User: The target is the phosphotransferase system EIIB protein from Actinomycetes.

Target sequence: MSAKAESLIAAIGGRSNIGNVEACITRLRIEVSDPTKVDEEALREAGAFGVVLQGPVVQVVVGPEADALSAAMSKLLA

Starting nanobody, numbered sequentially along the chain: QVQLVESGGGLVQAGGSLRLSCAASGSISSNNIMGWYRQAPGKQRELVAAILSGGSTFYADSVKGRFTISRDNAKNTVYLQMNSLKPGDTAVYYCNLELFTGYNDYAYWGQGTQVTVSS

Predicted starting complex, target first:
């Protein structure tokens, strides 16, 4: 869980690029400062099934562990 | 608003097959996920399979190789082909739709369809 959360944070451009992380069922909804720092291949390597960029928002499909991953990421970003 | 209608459940002997269907009515954003969850009595609801609008799929380990999820975007319909069914697959199967636009996210659930696998 923590290693996966760390990999996701790094793939999104690190702590400085992340404003907010929320979970919705199978997705992580992540607000980012600079969408160009988001590395889609790294996200897939970290376990994402899909990645959708929607302006300043990155939707990362992670499956049923989305709530746990969101909590782990929020803890690391604190 | 979106309504989900499931069909295809029933009673089948172990080793048999069933095909579940779920039709979504209403306005559906281009970015969406359709999926199947199941819940057995006294258990938590678990994700069985999901398919993104772009075609990427996910399967729970317990169903890999036996279940196939597919979608028909023209009909806004998701299917779950369930082969080699086992008594442990007995559950209520729920259709799920996640819609996301970047600003608004919505989730919809069907009423569920019973699947019973007898030994």
């Amino acid at each position: 869980m923590s290693a996966k959360a760390e990999s996701l944070i790094a793939a999104i451009g690190g702590r400085s690029n992340i404003g907010n992380v929320e979970a919705c069922i199978t997705r992580l909804r992540i607000e980012v400062s600079d969408p160009t720092k988001v590395d889609e291949e790294a996200l897939r390597e970290a376990g994402a099934f899909g990645v959708v960029l929607q302006g300043p928002v990155v939707q990362v499909v992670v499956g049923p562990e989305a709530d746990a991953l969101s909590a782990a990421m929020s803890k690391l970003l604190a | 608003q979106v309504q989900l209608v499931e069909s295809g459940g029933g009673l089948v002997q172990a080793g048999g097959s069933l095909r579940l269907s779920c039709a979504a009515s209403g306005s559906i954003s281009s970015n969406n996920i359709m999926g199947w969850y199941r819940q057995a009595p006294g258990k938590q609801r678990e994700l069985v399979a999901a398919i993104l609008s772009g075609g990427s799929t996910f399967y729970a380990d317990s169903v890999k190789g036996r279940f196939t999820i597919s979608r028909d975007n023209a009909k806004n319909t998701v299917y779950l082909q369930m082969n080699s069914l086992k008594p442990g697959d007995t559950a209520v199967y729920y259709c799920n739709l996640e819609l996301f636009t970047g600003y608004n996210d919505y989730a919809y659930w069907g009423q569920g369809t019973q699947v019973t696998v007898s030994s």

Advisor: Every structure and binding outcome here is predicted by computation, and none is measured.

User: The binder's Asn31, in CDR1, only grazes target Val52 and Gln54. Is predicted binding diminished in the N31L variant?

Advisor: Yes, diminished, and the variant has no reliable pose. So light a contact does not explain the loss, though a polar residue may suit this edge of the site better.

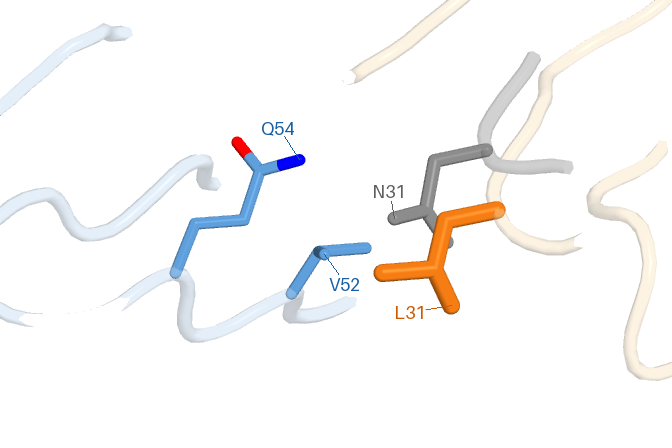
N31L beside target Val52 and Gln54, with the old side chain gray, the new one orange and target residues blue. Only one of the repeated predictions is pictured each time, with dashes for its possible hydrogen bonds; a bond that most other predictions lack is treated as absent in the text.

User: Binder Leu52, in CDR2, rests against target Val61. Is L52Q expected to engage the target more strongly?

Advisor: No, much less strongly, with no dependable pose. A polar amide is probably a poor partner for valine's hydrocarbon side chain.

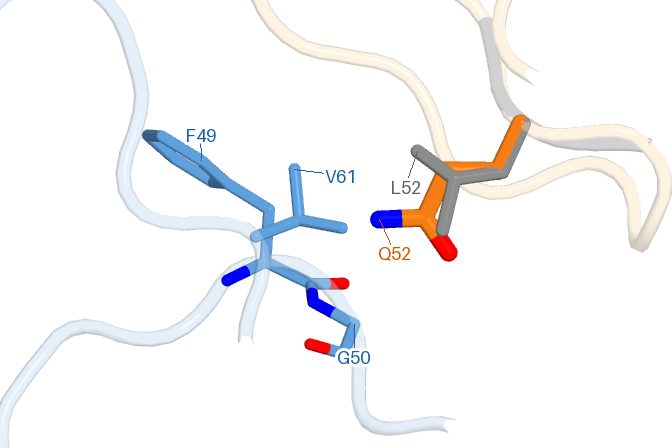
L52Q laid onto the earlier design's pose, with target Phe49, Gly50 and Val61.

User: Also in CDR2, Phe58 lies against target Phe49 and Pro64. Should F58K bind worse than the baseline?

Advisor: Yes, it is predicted to bind far worse, and its placement is uncertain. Phenylalanine and proline pair well with aromatic rings, so a flexible, charged lysine likely fits them poorly.

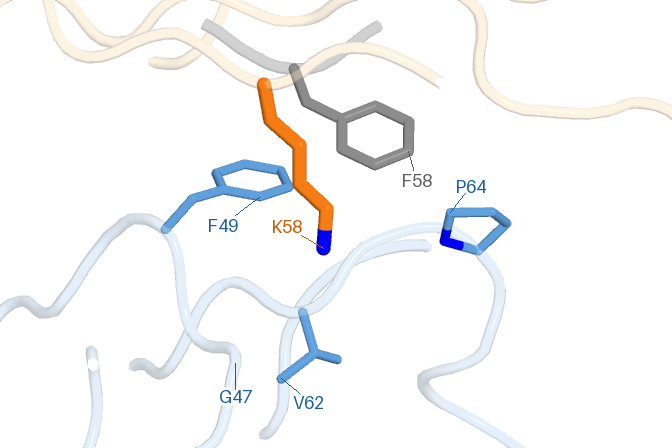
F58K with target Gly47, Phe49, Val62 and Pro64.

User: Asp105, in CDR3, forms salt bridges with target Arg27 and Arg29. Does D105Q diminish predicted binding?

Advisor: Yes, it does, and no convincing complex emerges. Glutamine is neutral and longer than aspartate, and either difference could upset the pairing with the arginines.

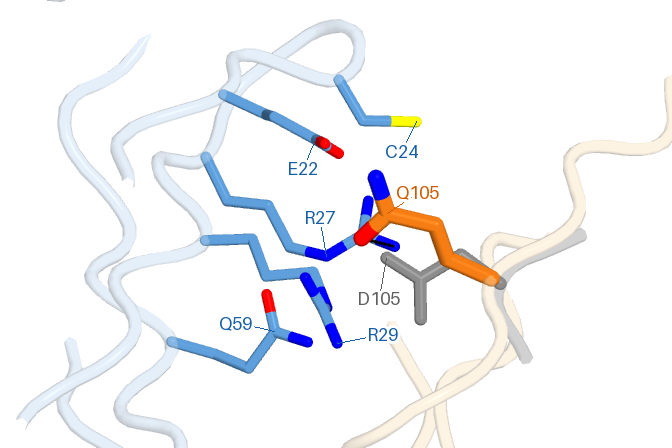
D105Q with target Glu22, Cys24, Arg27, Arg29 and Gln59.

User: Ile33, in CDR1, packs against target Arg27 and Val61. Will I33E give stronger modelled binding?

Advisor: No, weaker, with no trustworthy pose. An acid near an arginine might seem attractive, but isoleucine probably serves as a nonpolar contact for the valine and the arginine's carbon chain.

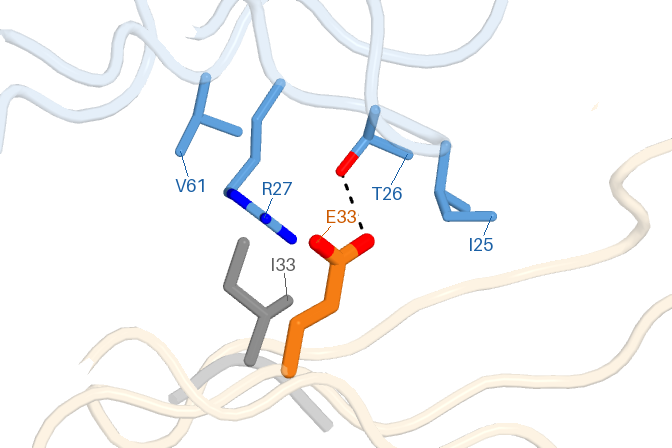
I33E with target Ile25, Thr26, Arg27 and Val61.

User: Should I33S, which puts a serine at that same contact with target Arg27 and Val61, bind worse than the baseline?

Advisor: Yes, far worse by prediction, and the binder finds no settled position. Serine is uncharged but small and polar, so both results suggest a need for hydrophobic bulk.

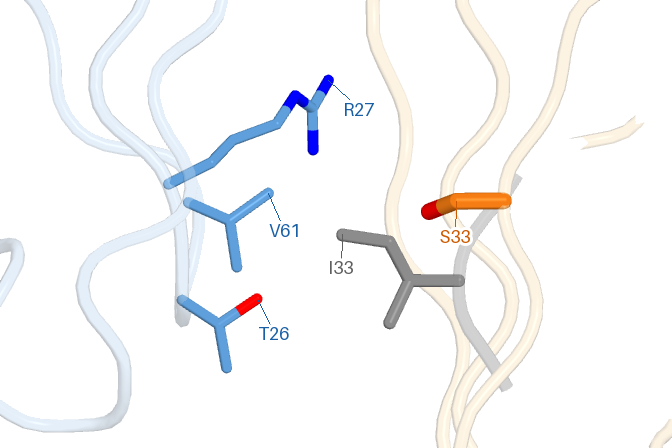
I33S with target Thr26, Arg27 and Val61.

User: D105E keeps the charge that Asp105 presents to target Arg27 and Arg29. Is computed binding diminished?

Advisor: Yes, greatly, and the pose is unreliable. Charge alone seems insufficient. Glutamate and glutamine are both one carbon longer than aspartate, so reach may matter here.

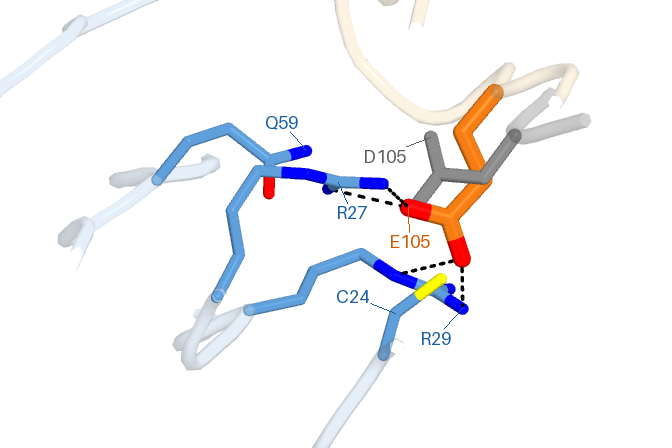
D105E with target Cys24, Arg27, Arg29 and Gln59.

User: F58N puts a small amide where the binder's ring meets target Phe49 and Pro64. Is it expected to engage more strongly?

Advisor: No, less strongly, without a well-defined pose. Like lysine, asparagine lacks the broad nonpolar face this patch appears to favor.

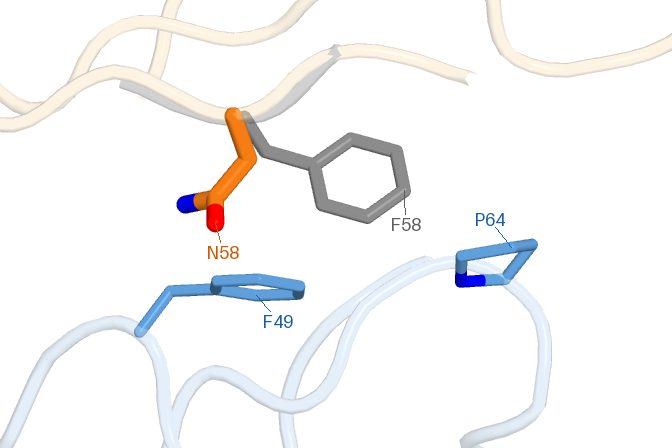
F58N laid onto the earlier design's pose, with target Phe49 and Pro64.

User: Glu98, in CDR3, touches target Ile25, hydrogen-bonds to Thr26 and forms a salt bridge with Arg27. Should E98W bind worse than the baseline?

Advisor: Yes, the prediction is far worse, with no credible placement. Tryptophan cannot form the salt bridge, and its bulk may crowd a site suited to a carboxylate.

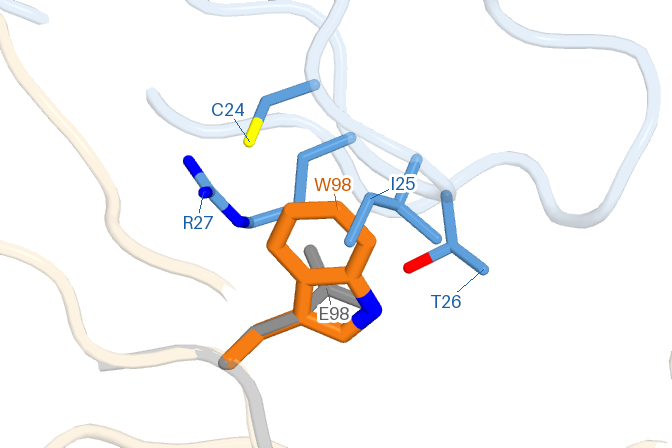
E98W laid onto the earlier design's pose, with target Cys24, Ile25, Thr26 and Arg27.

User: Phe100, in CDR3, sits against target Arg27, Val52 and Gln59, while its backbone hydrogen-bonds to Gln54. Is predicted binding diminished with F100H?

Advisor: Yes, sharply, and the complex is not reliably modelled. Histidine keeps a ring, but a smaller, more polar one that probably covers this surface less well.

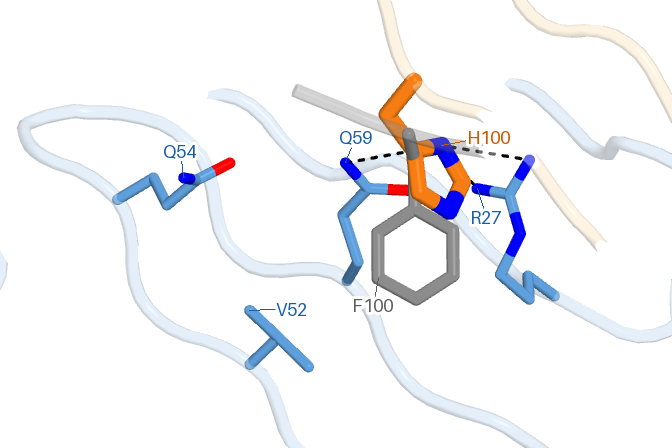
F100H with target Arg27, Val52, Gln54 and Gln59.

User: Will L52N, replacing the leucine that contacts target Val61, strengthen modelled binding?

Advisor: No, it weakens it greatly and leaves the pose in doubt. Asparagine is close to leucine in shape, so together with glutamine it points to polarity as the likely problem.

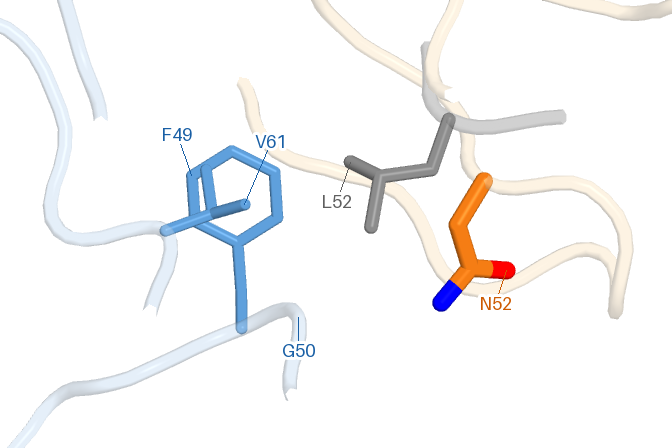
L52N with target Phe49, Gly50 and Val61.

User: F58W enlarges the binder's ring against target Phe49 and Pro64. Should it bind worse than the baseline?

Advisor: No, it is predicted to bind better, and it becomes the baseline. Trp58 touches the same two target residues, and binder Asp105 gains a contact with target Cys24. The broader indole ring plausibly covers the nonpolar patch more fully.

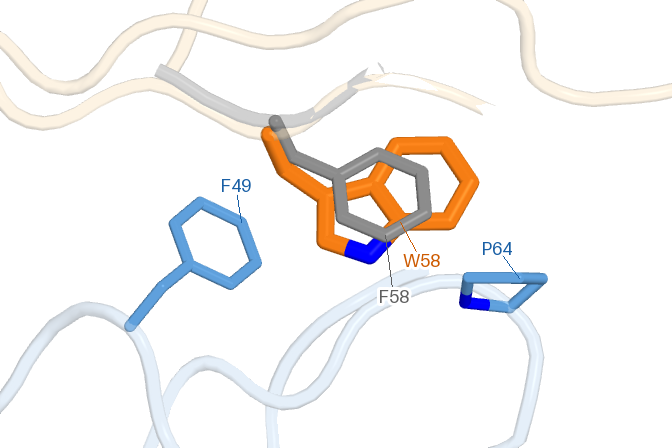
F58W with target Phe49 and Pro64.

User: Gly102, in CDR3, makes backbone hydrogen bonds to target Arg29 and Gln54. With Trp58 in place, does G102R diminish predicted binding?

Advisor: No, it enhances it, so the baseline now carries F58W+G102R. Arg102 keeps both backbone bonds and also lies along target Gln54, Pro56 and Val57. Relative to the preceding baseline, target Arg29 gains a backbone hydrogen bond from binder Thr101 and a salt bridge with binder Asp105. The long side chain probably helps by reaching surface that glycine cannot, and it may steady the loop.

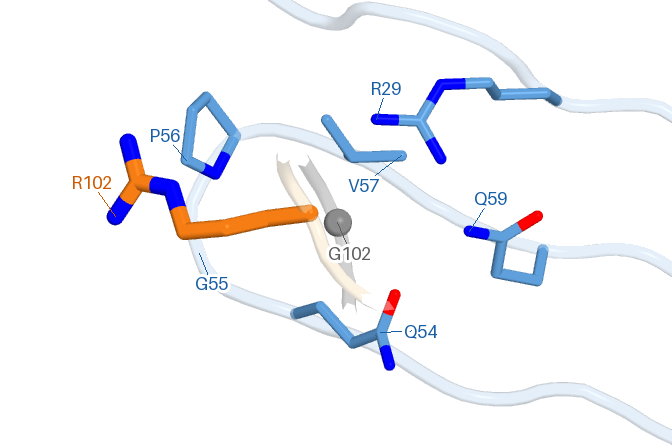
G102R with target Arg29, Gln54, Gly55, Pro56, Val57 and Gln59.

User: In this baseline, Phe100 still contacts target Arg27, Val52 and Gln59 and bonds to Gln54 through its backbone. Is F100N expected to engage more strongly?

Advisor: No, far less strongly, and no clear pose is found. As with histidine, a smaller polar group seems unable to replace the phenyl ring's packing.

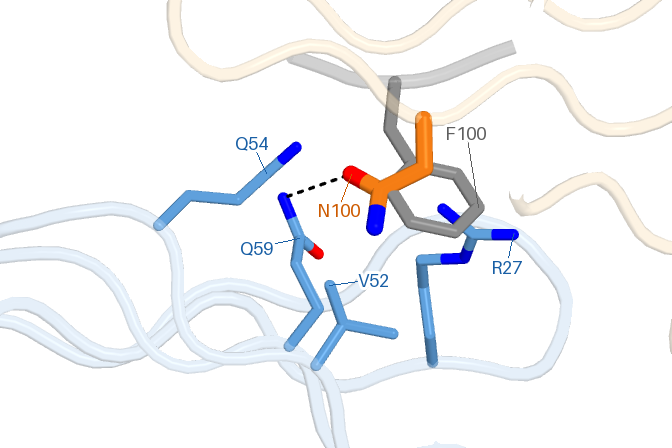
F100N with target Arg27, Val52, Gln54 and Gln59.

User: The backbone of Thr101, in CDR3, hydrogen-bonds to target Arg29. Should T101K bind worse than the baseline?

Advisor: Yes, far worse in the prediction. Lys101 loses that bond and only brushes target Arg29, Gln54 and Gln59. Binder Arg102 also loses its backbone bond to target Gln54 and its contact with Val57. Lysine may shift the loop, perhaps because its positive charge is unwelcome near the target's arginine.

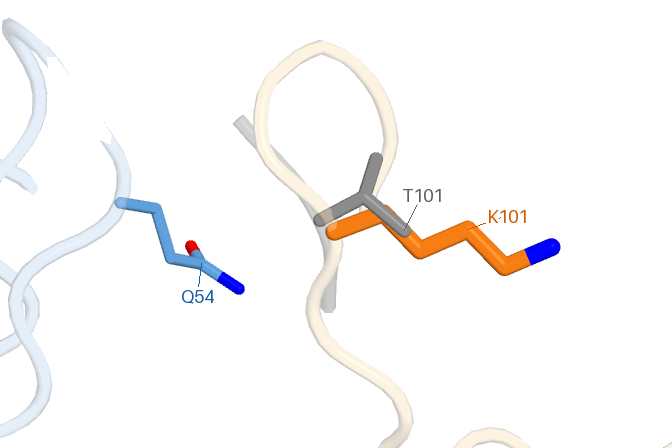
T101K with target Gln54.

User: F100L keeps a hydrophobic side chain where Phe100 meets target Arg27, Val52 and Gln59. Is computed binding diminished?

Advisor: Yes, severely. Leu100 retains the contact with target Arg27 and the backbone bond to Gln54, but no longer reaches Val52 or Gln59. Binder Ile33 loses target Arg27, and binder Arg102 loses its bond to target Gln54 and its contact with Val57. Hydrophobicity alone appears insufficient, and the ring may help seat its neighbors.

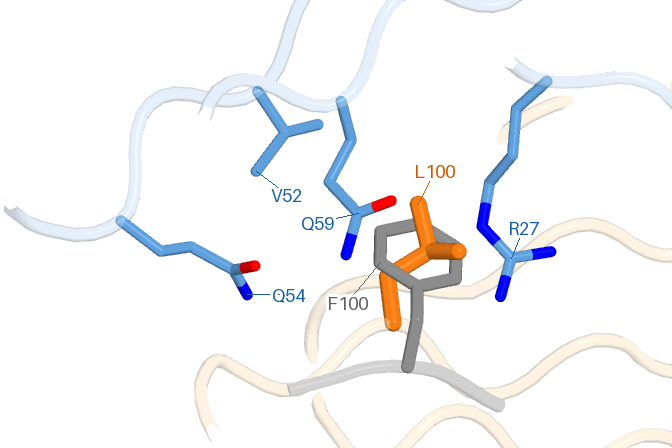
F100L with target Arg27, Val52, Gln54 and Gln59.

User: Binder Glu98 now packs against target Ile25 and Thr26, with its hydrogen bond to Thr26 and salt bridge to Arg27 intact. Will E98Y give stronger predicted binding?

Advisor: No, much weaker, with no reliable pose. Tyrosine can hydrogen-bond but, like tryptophan, is bulky and uncharged, which suggests that the slimmer acid matters.

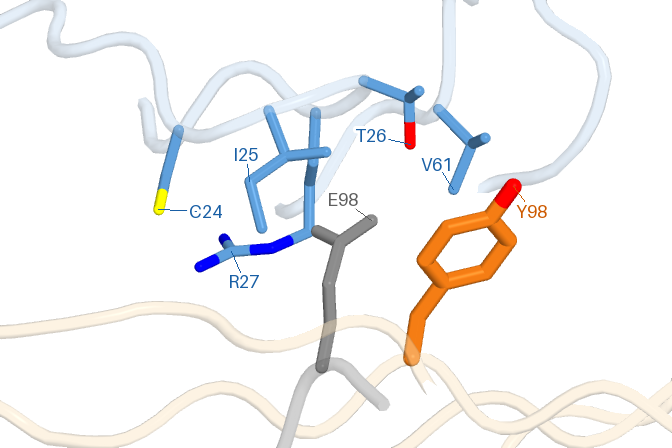
E98Y with target Cys24, Ile25, Thr26, Arg27 and Val61.

User: Trp58 rests on target Phe49 and Pro64. Should W58F, restoring phenylalanine while keeping Arg102, bind worse than the baseline?

Advisor: Yes, it is predicted to bind worse. Yet Phe58 touches target Thr26, Val61 and Gly63 as well as Phe49 and Pro64, and the binder's framework Leu47 gains a contact with target Pro64. These contacts do not explain the decline, but tryptophan is favored both with and without Arg102.

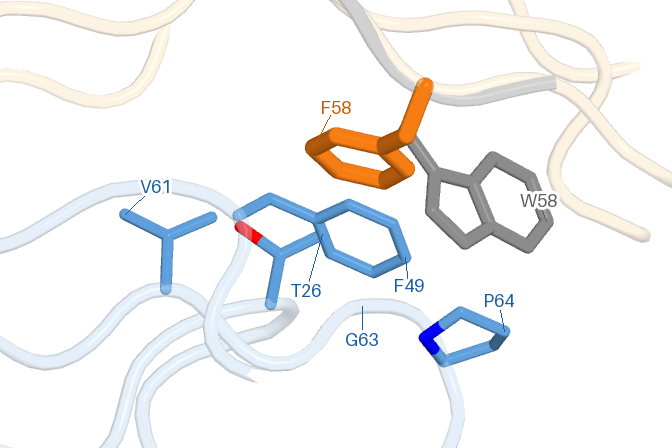
W58F with target Thr26, Phe49, Val61, Gly63 and Pro64.

User: F100V puts a short, branched side chain in place of the ring against target Arg27, Val52 and Gln59. Is modelled binding diminished?

Advisor: Yes, greatly. Val100 still touches all three, but its backbone bond to target Gln54 is gone, and binder Arg102 loses target Val57. As with the other replacements here, a smaller side chain probably cannot fill the space and support the loop as phenylalanine does.

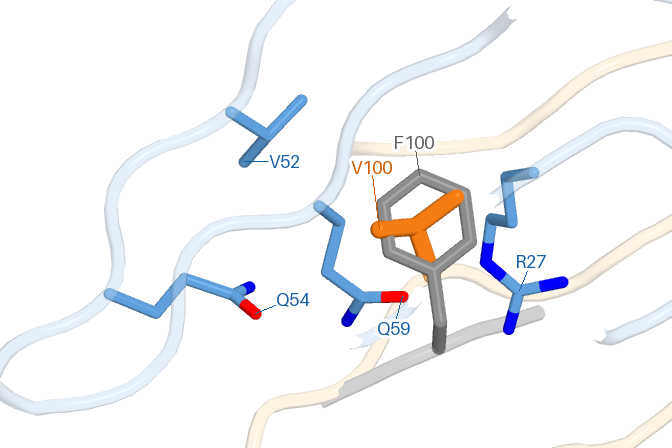
F100V with target Arg27, Val52, Gln54 and Gln59.

User: Which design comes out best overall?

Advisor: The F58W+G102R variant. It is predicted to bind far better than the starting nanobody, although confidence in its modelled interface is only moderate.

Final sequence: QVQLVESGGGLVQAGGSLRLSCAASGSISSNNIMGWYRQAPGKQRELVAAILSGGSTWYADSVKGRFTISRDNAKNTVYLQMNSLKPGDTAVYYCNLELFTRYNDYAYWGQGTQVTVSS

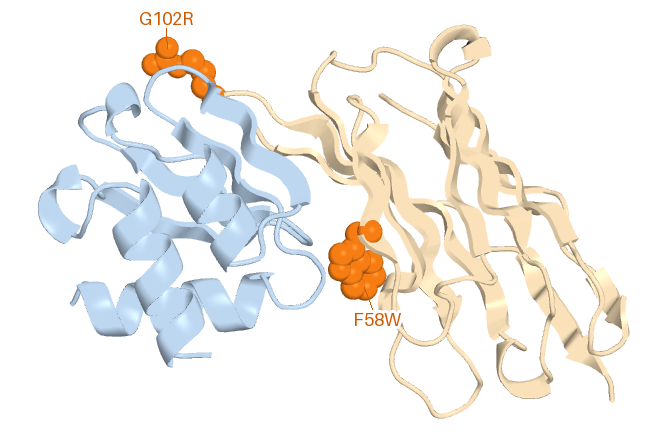
The whole final complex, with the target pale blue, the binder pale orange and the side chains that differ from the start as orange spheres.

User: What does this target want from a binder?

Advisor: The predictions favor nonpolar packing alongside well-placed acids. On the nonpolar side, binder Ile33 meets target Arg27 and Val61, Leu52 meets target Gly50 and Val61, and position 58 covers target Phe49 and Pro64, where tryptophan does best among the residues tried. Position 100 favors phenylalanine against target Arg27, Val52 and Gln59.

The acids are binder Glu98, facing target Thr26 and Arg27, and the short Asp105, facing target Arg27 and Arg29. Between them in the chain, the backbone of binder residues 100 to 102 bonds to target Arg29 and Gln54, and arginine at 102 extends the interface to target Pro56 and Val57.

The predictions disfavor polar replacements at binder positions 33, 52 and 58, smaller side chains at 100, bulky aromatics at 98, longer side chains at 105 even when acidic, lysine at 101 and leucine at 31.